Q: A histidine on one of the target's helices lies where both chains of this antibody Fv meet it. The target is the UPF0235 protein Poly24_46580, from Pirellulaceae.

Target sequence: MIETTPRENQLIFAIHVSAGSRRNEVGGQHDGALRVAVTQAPEKGKANAAIIKLLAKTLGISKSQLEIISGDTHRRKTIAASQIDPHEIDQQLQTLSTKG

Starting Fv: VH: QVQLVESGGGVVRPGRSLRLSCAASGFTFSKHKMNWVRQAPGKGLEWVAYIWTTDGYAYYRDSVKGRFTISRDDSKNTLYLQMNSLRTEDTAVYYCAREEFLKVSGVYGANSFDVWGLGTTVTVSS VL: DIVMTQSPLSLSVTPGEPASISCRSSQSLLFGKGGSFLDWYLQKPGHSPQLLIYLASNRFSGVPDRFSGSGSGTEYTLKISRVEAEDVGVYYCMQTRKAPLTFGQGTKLEIK

Here is the predicted structure of the unmutated complex.
């Protein structure tokens, strides 16, 4: 199960990032965090932008709805998904938490 | 084993209040979101509210928002529904339901209502 | 709110014959990579509802294999390949994608 914290029109959750991967992937969990893999190198800024783009595409929401609110330089990052029903996003995150 | 038992239903006049309880046993109650679902006599199922595990965040159908309060006491394994300003249209059998994470063969999962209580009857009439 | 519409609302079936129940949603129940957020429930006479199918097509534990679910997007179907007497009751679809959670009107299944 992905650890999630609801707020009015917002969901806060953790991700566990693998940078420099062979492909972009979202799915599975690591210690309550959603696993996210990006092909970009681990250099700051590049990986973070790719993560937001990939999450937005995977979750079917706008990039402007997603923000890294802590862990900018860490593999474990805290994400806020805003302007959205927290139930809707939580349901999808929990479904993605199982590894294919 | 896993069991939900509602209580606190009764007959009341419009404008009065009732508090429903749902006693849970056989599972780790604090790990599950909980729901109230109601069914008016001869009618279909209608979702009322849910409560999350984290921070006790709650959400309500519009017709009860501001009148009903869902709450939980994890130390007592009990879900509550405080119903204020009751109306005749609130007349129903009230069920509590547990959300459980159900896996799809190695790939995906989602939360569904896998255990339901027996229901408690609320009648609001003049 | 996502409106769920069931069809038919009542169904009378000869034992051993197939039954089919449709459920349509006002918005897609596909969301991201999460699948179709649609459950089916049965309420037998005098009983609480019980889960039959989750994520549109997955049978819950203990549900006989004569029950099957299919569909995607906005249209979903529950099929019973051979109706038995114990299948009598009211069938509900429920969308689990977005709060408020919403049920269809129910389909009452009776034996001829």
């Amino acid at each position: 199960m992905i650890e999630t914290t609801p707020r009015e029109n917002q969901l806060i959750f953790a991700i566990h990032v693998s940078a420099g991967s062979r492909r972009n992937e979202v799915g599975g969990q690591h210690d309550g965090a959603l696993r996210v893999a990006v092909t970009q190198a681990p250099e700051k800024g590049k990986a973070n932008a790719a993560i937001i783009k990939l999450l937005a595409k995977t979750l079917g929401i706008s990039k402007s709805q997603l923000e890294i609110i802590s862990g900018d330089t860490h593999r474990r990052k805290t994400i806020a998904a805003s302007q959205i029903d927290p139930h809707e996003i939580d349901q999808q995150l929990q479904t993605l938490s199982t590894k294919g | 084993q896993v069991q939900l038992v509602e209580s606190g239903g009764g007959v009341v006049r419009p404008g009065r209040s009732l508090r429903l309880s749902c006693a849970a046993s056989g599972f780790t109650f604090s790990k599950h979101k909980m729901n109230w679902v109601r069914q008016a006599p001869g009618k279909g199922l209608e979702w009322v509210a849910y409560i999350w595990t984290t921070d006790g965040y709650a959400y309500y159908r519009d017709s009860v928002k501001g009148r009903f309060t869902i709450s939980r006491d994890d130390s007592k394994n009990t879900l509550y529904l405080q119903m204020n300003s009751l109306r005749t249209e609130d007349t129903a059998v009230y069920y509590c339901a547990r959300e459980e994470f159900l896996k799809v063969s190695g790939v995906y999962g989602a939360n569904s209502f896998d255990v339901w209580g027996l229901g408690t009857t609320v009648t609001v009439s003049s | 709110d996502i409106v769920m519409t069931q069809s038919p609302l009542s169904l009378s079936v000869t034992p051993g014959e197939p039954a089919s129940i449709s459920c349509r949603s006002s918005q897609s129940l596909l969301f991201g990579k999460g699948g179709s957020f649609l459950d089916w429930y049965l309420q037998k006479p005098g009983h609480s509802p019980q889960l039959l199918i989750y994520l549109a097509s997955n049978r819950f534990s203990g549900v006989p294999d004569r029950f099957s679910g299919s569909g995607s997007g906005t249209e979903y179907t529950l099929k019973i390949s051979r109706v038995e007497a114990e299948d009598v009751g009211v069938y509900y679809c429920m969308q689990t994608r977005k709060a408020p959670l919403t049920f269809g009107q129910g389909t009452k299944l009776e034996i001829k």

What kind of evidence is there for how they fit together?

A: Every structure and outcome here is a prediction, with no experimental measurement behind it. Numbering runs sequentially along each chain, without an antibody scheme. Binder residues carry VH or VL, and the rest are the target's. Each mutant is compared with the reference, the best design so far.

Q: Would VH Y108Q make the binder better?

A: Probably, yes, and by a wide margin. In CDR-H3, VH Tyr108 rests against Thr95 and makes a backbone hydrogen bond to Thr98. The glutamine only grazes Thr95, while VL Lys98 gains contact with Asp85. A smaller polar residue may let the loop settle more easily, but the contacts don't explain so large a gain. This becomes the reference.

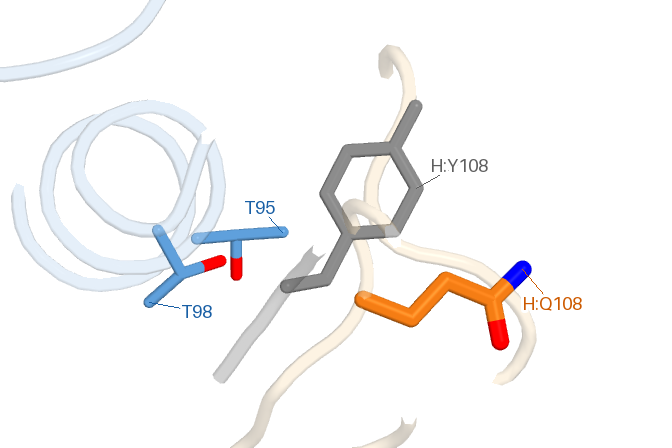
VH Y108Q near Thr95 and Thr98, with the old side chain gray, the new one orange and target residues blue. Each close-up shows one of several predicted models, with close polar atoms joined by dashes; a bond that most other predictions lack is treated as absent in the text.

Q: Would VL R97K leave the Fv binding any differently?

A: Yes, it is predicted to bind more strongly. Both side chains at this CDR-L3 position lie against Glu88 and form a salt bridge with it. Meanwhile VL Phe31 shifts from Glu88 and Ile89 to Thr95, so the slimmer lysine may help by letting its neighbours rearrange. The replacement is carried forward.

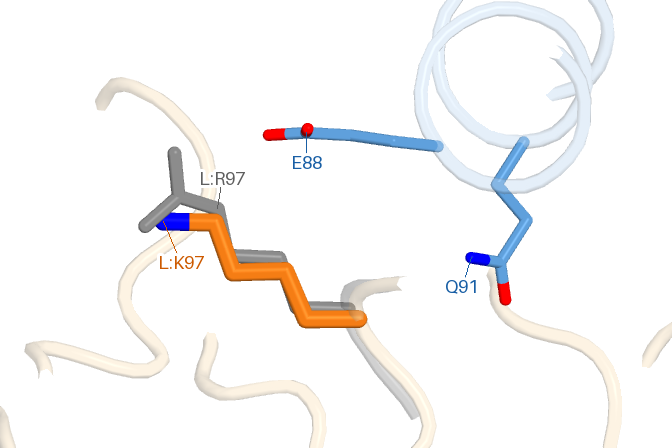
VL R97K beside Glu88 and Gln91.

Q: What happens to predicted affinity with VH Y57D, G109V and A110L plus VL F37T?

A: It falls steeply. In the reference, VH Tyr57 covers Pro6 and Arg7, VH Gly109 makes a backbone hydrogen bond to Thr95, and Gln91 meets VL Phe37 and, faintly, VH Ala110. The mutant cannot be placed reliably on the target. Losing two rings while crowding CDR-H3 is a plausible cause, though no single replacement can be blamed.

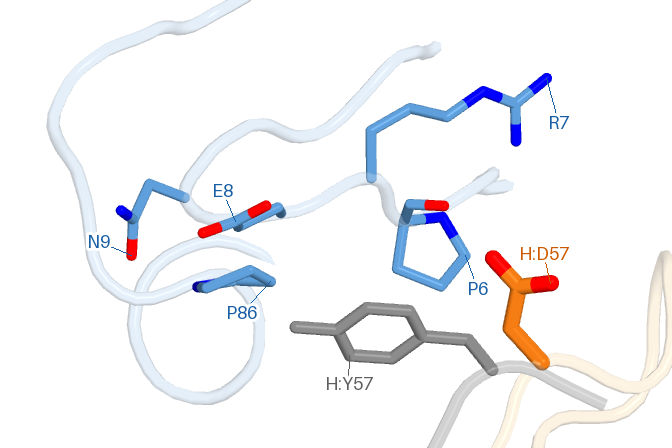
VH Y57D with Pro6, Arg7, Glu8, Asn9 and Pro86.

Q: Is binding increased, decreased or unchanged by VL A99S?

A: Unchanged, in the prediction. The CDR-L3 alanine hardly reaches Asp85, whereas serine hydrogen-bonds to it through both backbone and side chain. However, VL Lys97 loses its hold on Glu88 and VL Lys98 leaves Asp85, which may cancel the benefit. The reference stands.

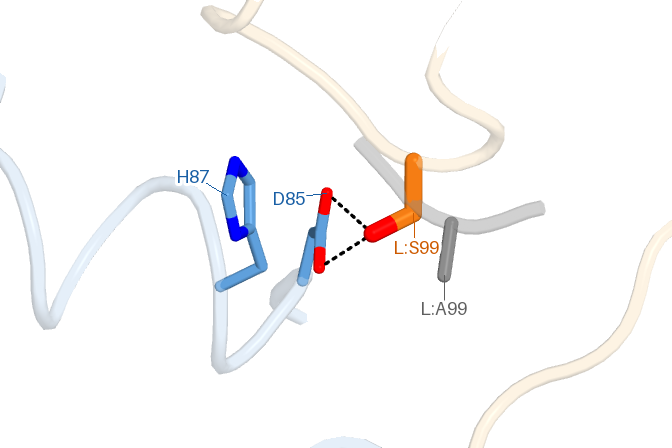
VL A99S next to Asp85 and His87.

Q: Does VH Y50W with VL F31L, F37L and T96I make the association less stable?

A: Yes, the modelled association is much less stable. Yet VH Trp50 still meets His87, VL Leu37 still meets Gln91, and VL Ile96 keeps the backbone bonds to both. VL Leu31 retains Gln92 and trades Thr95 for Glu88 and Gln91. Leucines may fit this helix less well than the flat CDR-L1 rings, but the contacts single out no cause.

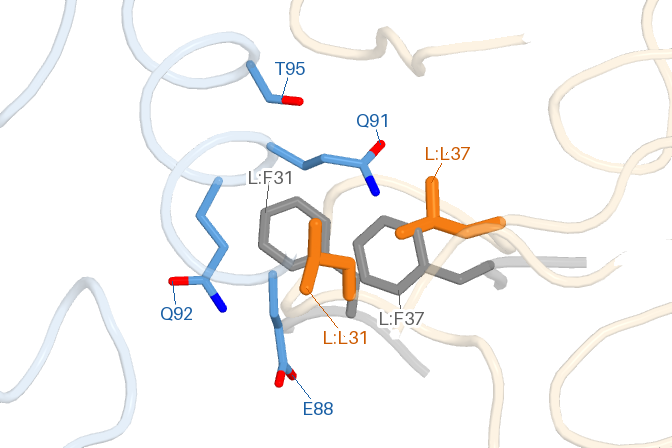
VL F31L and F37L along Glu88, Gln91, Gln92 and Thr95.

Q: Would VH F101R improve the binder?

A: Probably not; it looks worse. The CDR-H3 phenylalanine lies on Gln94, and arginine keeps that contact and adds Met1. Despite some other new contacts, the VH Gly109 bond to Thr95 and the VL Lys97 salt bridge to Glu88 disappear. A long, charged side chain here may unsettle the wider interface.

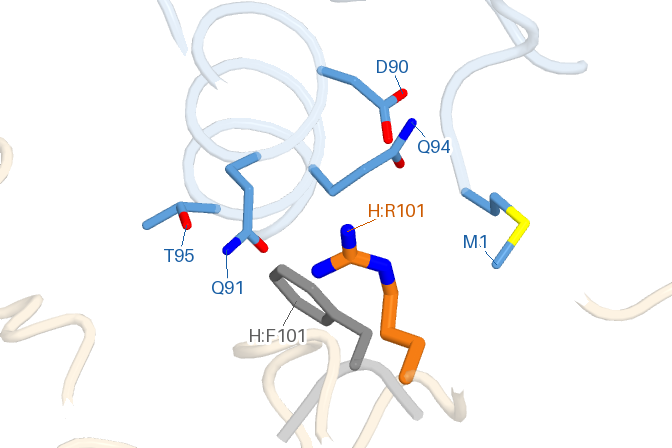
VH F101R among Met1, Asp90, Gln91, Gln94 and Thr95.

Q: Would the Fv bind any differently with VL T96N?

A: No, predicted binding is essentially the same. Threonine and asparagine both make backbone hydrogen bonds from CDR-L3 to His87 and Gln91, which probably explains the tolerance. Elsewhere VH Lys103 gains a hydrogen bond to Thr98, and VH Phe101 gains contact with Thr95 as VL Phe31 loses it. The reference keeps threonine.

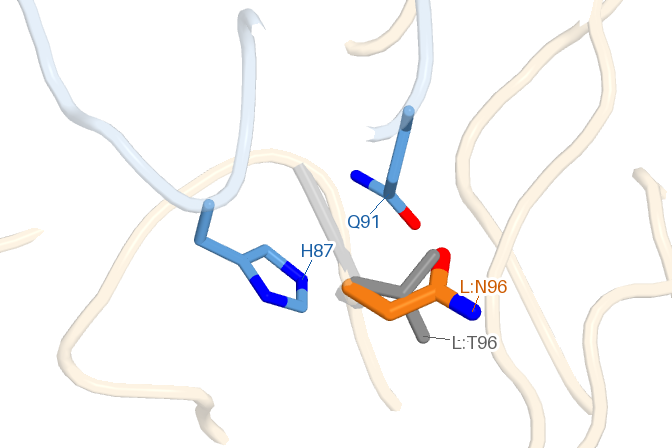
VL T96N beside His87 and Gln91.

Q: How does predicted affinity respond to VH Y50L, T54I, E99D and G109P?

A: It drops sharply. In the reference, VH Tyr50 sits against His87, VH Glu99 brushes that histidine, VH Thr54 brushes Thr4, and VH Gly109 bonds to Thr95. No dependable bound arrangement emerges for the mutant. Proline restricts the backbone and lacks an amide hydrogen, so it could disrupt the Thr95 bond, but its effect is not separated from the others.

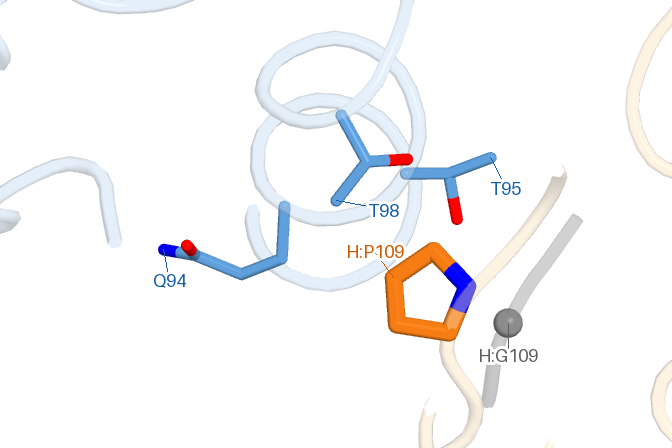
VH G109P near Gln94, Thr95 and Thr98.

Q: How would you classify the effect on binding of VH Y57F, Q108Y and G109E with VL F37H?

A: Greatly decreased, as computed. VH Phe57 adds Glu8 and Pro86 to the tyrosine's contacts, VL His37 adds a hydrogen bond to Gln91, and VH Tyr108 skims Thr95 and Thr98. VH Glu109 presses on those threonines but lacks glycine's backbone bond. That loss and the reversal of the helpful Y108Q are both reasonable suspects.

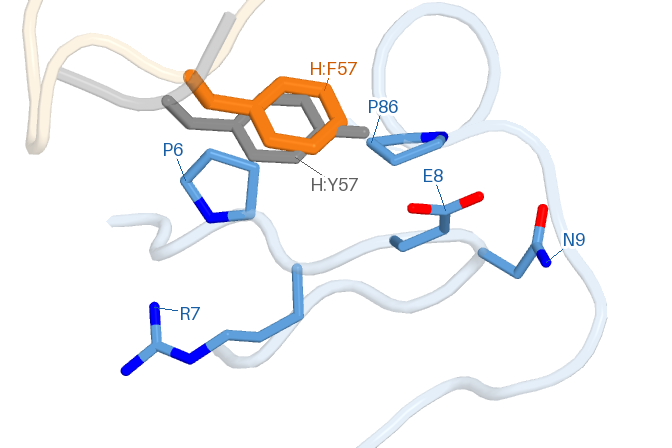
VH Y57F with target residues Pro6 to Asn9 and Pro86.

Q: Does VL K97Y make the complex less stable?

A: Yes, it is predicted to be less stable. Tyrosine still lies against Glu88 but cannot form lysine's salt bridge, and new CDR-H3 contacts with Thr98 apparently don't compensate. The bridge is unlikely to be the whole explanation, since the A99S mutant loses it at no net cost. The ring's bulk may also matter.

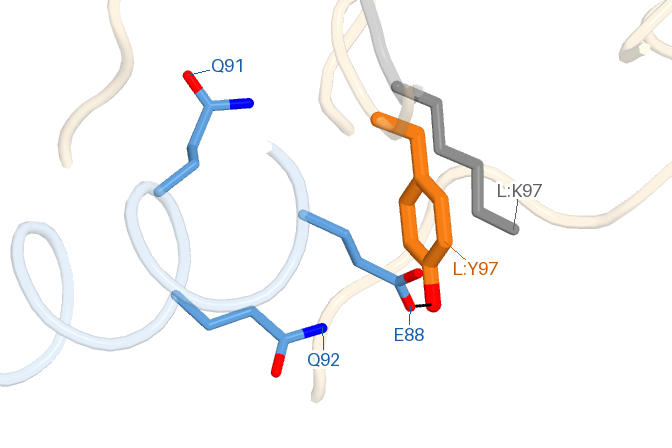
VL K97Y beside Glu88, Gln91 and Gln92.

Q: Would VH N111S with VL G35N, T96N and A99S make a better binder?

A: Probably, yes. VH Ser111 keeps the backbone bond to Gln91, and VL Asn96 keeps those to His87 and Gln91. VL Asn35 lightly touches Thr95, where glycine has no steady contact, and VL Ser99 again bonds twice to Asp85. VH Val107 gains Leu96 and Lys99, and VH Gln108 gains a backbone bond to Thr98, while VL Lys97 lets go of Glu88.

Since T96N and A99S are each neutral alone, the gain may come from the other two or from the combination. All four enter the reference.

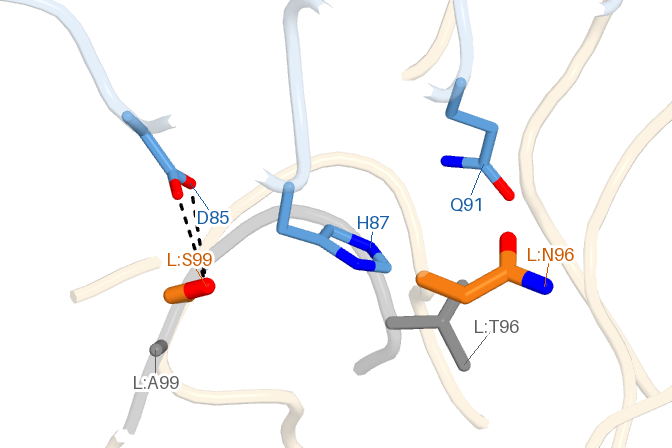
VL T96N and A99S with Asp85, His87 and Gln91.

Q: Would VH W52Y change how strongly it binds?

A: No, hardly at all in the prediction. The CDR-H2 tryptophan spans Pro6, Leu11, Pro86 and Asp90. Tyrosine keeps Pro6 and hydrogen-bonds to Asp90, perhaps making up for its smaller surface. Tryptophan stays.

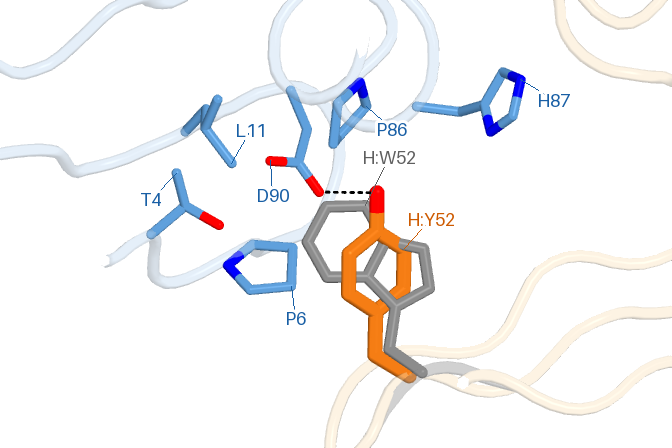
VH W52Y among Thr4, Pro6, Leu11, Pro86, His87 and Asp90.

Q: What does going back with VL N96T do to predicted affinity?

A: It holds steady. The backbone bonds to His87 and Gln91 persist, again suggesting that either small polar side chain serves. The reference keeps asparagine.

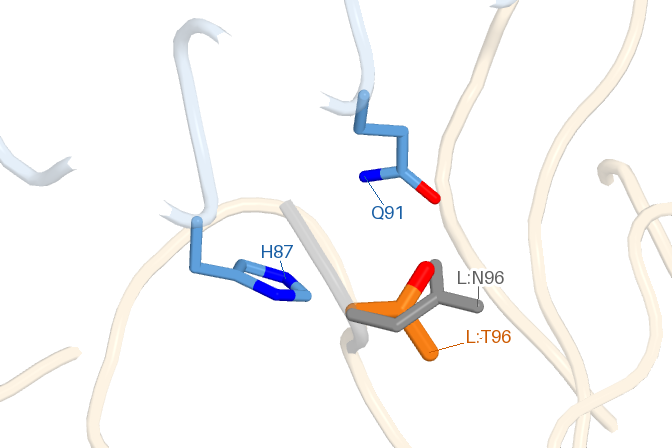
VL N96T beside His87 and Gln91.

Q: Does VL K98R leave binding increased, decreased or unchanged?

A: Unchanged, as modelled. The CDR-L3 lysine rests against Glu88, while arginine forms a salt bridge with it and VL Lys97 regains contact there. The new ion pair may only just repay the cost of shedding water. It is not carried forward.

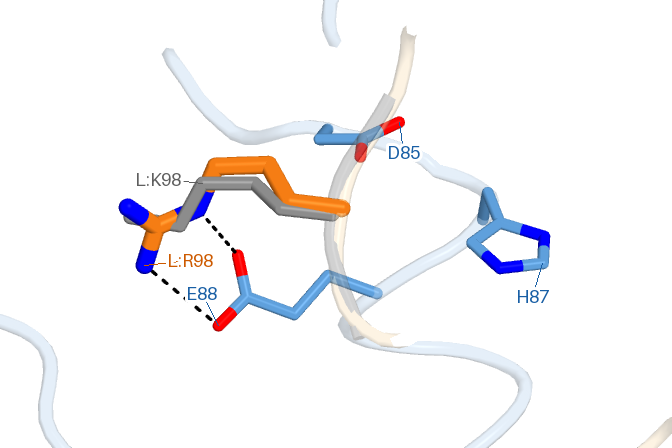
VL K98R near Asp85, His87 and Glu88.

Q: Does VH K33S make the association less stable?

A: Yes, far less stable by prediction. VH Lys33 in CDR-H1 forms a salt bridge with Asp90, and with serine the Fv has no trustworthy placement on the target. Serine is short and uncharged, and it is the only replacement, so this charge pair probably anchors the interface. Lysine stays.

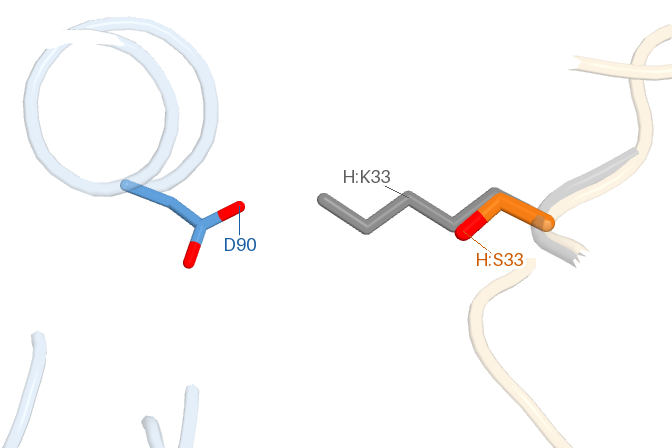
VH K33S near Asp90, with the mutant laid onto the reference's pose.

Q: Would VH Y57F on its own make the binder better?

A: Probably not; it looks unchanged. Either ring in CDR-H2 lies against Pro6, Arg7 and Pro86, so the hydroxyl seems dispensable. This also suggests that Y57F is not the main trouble in the earlier mutant containing it. The reference keeps tyrosine.

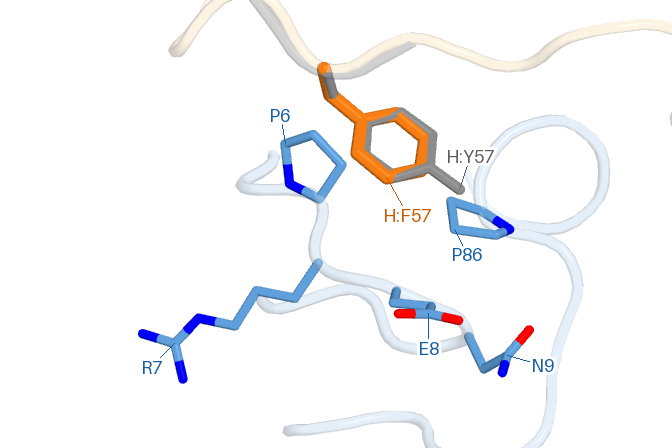
VH Y57F beside Pro6, Arg7, Glu8, Asn9 and Pro86.

Q: Which design comes out best overall?

A: The one carrying VH Y108Q and N111S with VL G35N, T96N, R97K and A99S. It is predicted to bind far better than the start, and its interface is modelled with confidence.

Its sequence: VH: QVQLVESGGGVVRPGRSLRLSCAASGFTFSKHKMNWVRQAPGKGLEWVAYIWTTDGYAYYRDSVKGRFTISRDDSKNTLYLQMNSLRTEDTAVYYCAREEFLKVSGVQGASSFDVWGLGTTVTVSS VL: DIVMTQSPLSLSVTPGEPASISCRSSQSLLFGKGNSFLDWYLQKPGHSPQLLIYLASNRFSGVPDRFSGSGSGTEYTLKISRVEAEDVGVYYCMQNKKSPLTFGQGTKLEIK

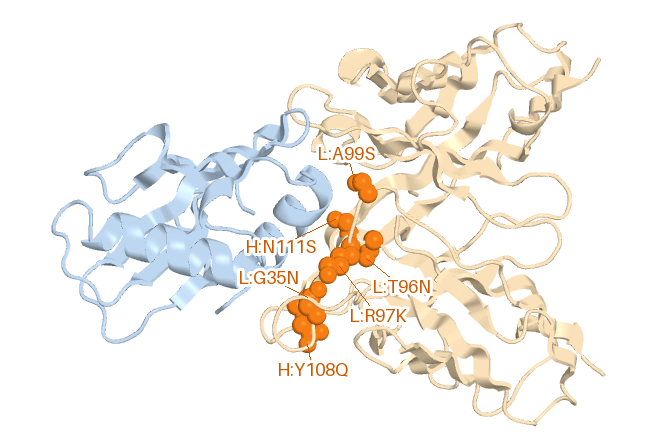
The whole final complex, with the target pale blue, the binder pale orange and side chains that differ from the start as orange spheres.

Q: So what does this target want from a binder?

A: The predictions favor a lysine at VH 33 facing Asp90, and aromatic rings over the Pro6 patch: tryptophan or tyrosine at VH 52, and tyrosine or phenylalanine at VH 57. Along the helix, they prefer phenylalanine to arginine at VH 101 and, strongly, glutamine to tyrosine at VH 108. Near Glu88, lysine does better than arginine or tyrosine at VL 97, while VL 98 accepts lysine or arginine. His87 and Gln91 take backbone hydrogen bonds from VL 96, where threonine and asparagine do equally well.

They also favor keeping VH Gly109 against Thr95, VH Tyr50 on His87, and VL Phe31 and Phe37 on the helix, although that evidence comes only from combined replacements. Above all, they argue against removing the charge opposite Asp90, or changing those rings and crowding CDR-H3 together. An extra hydrogen bond or salt bridge is not in itself enough to raise predicted affinity.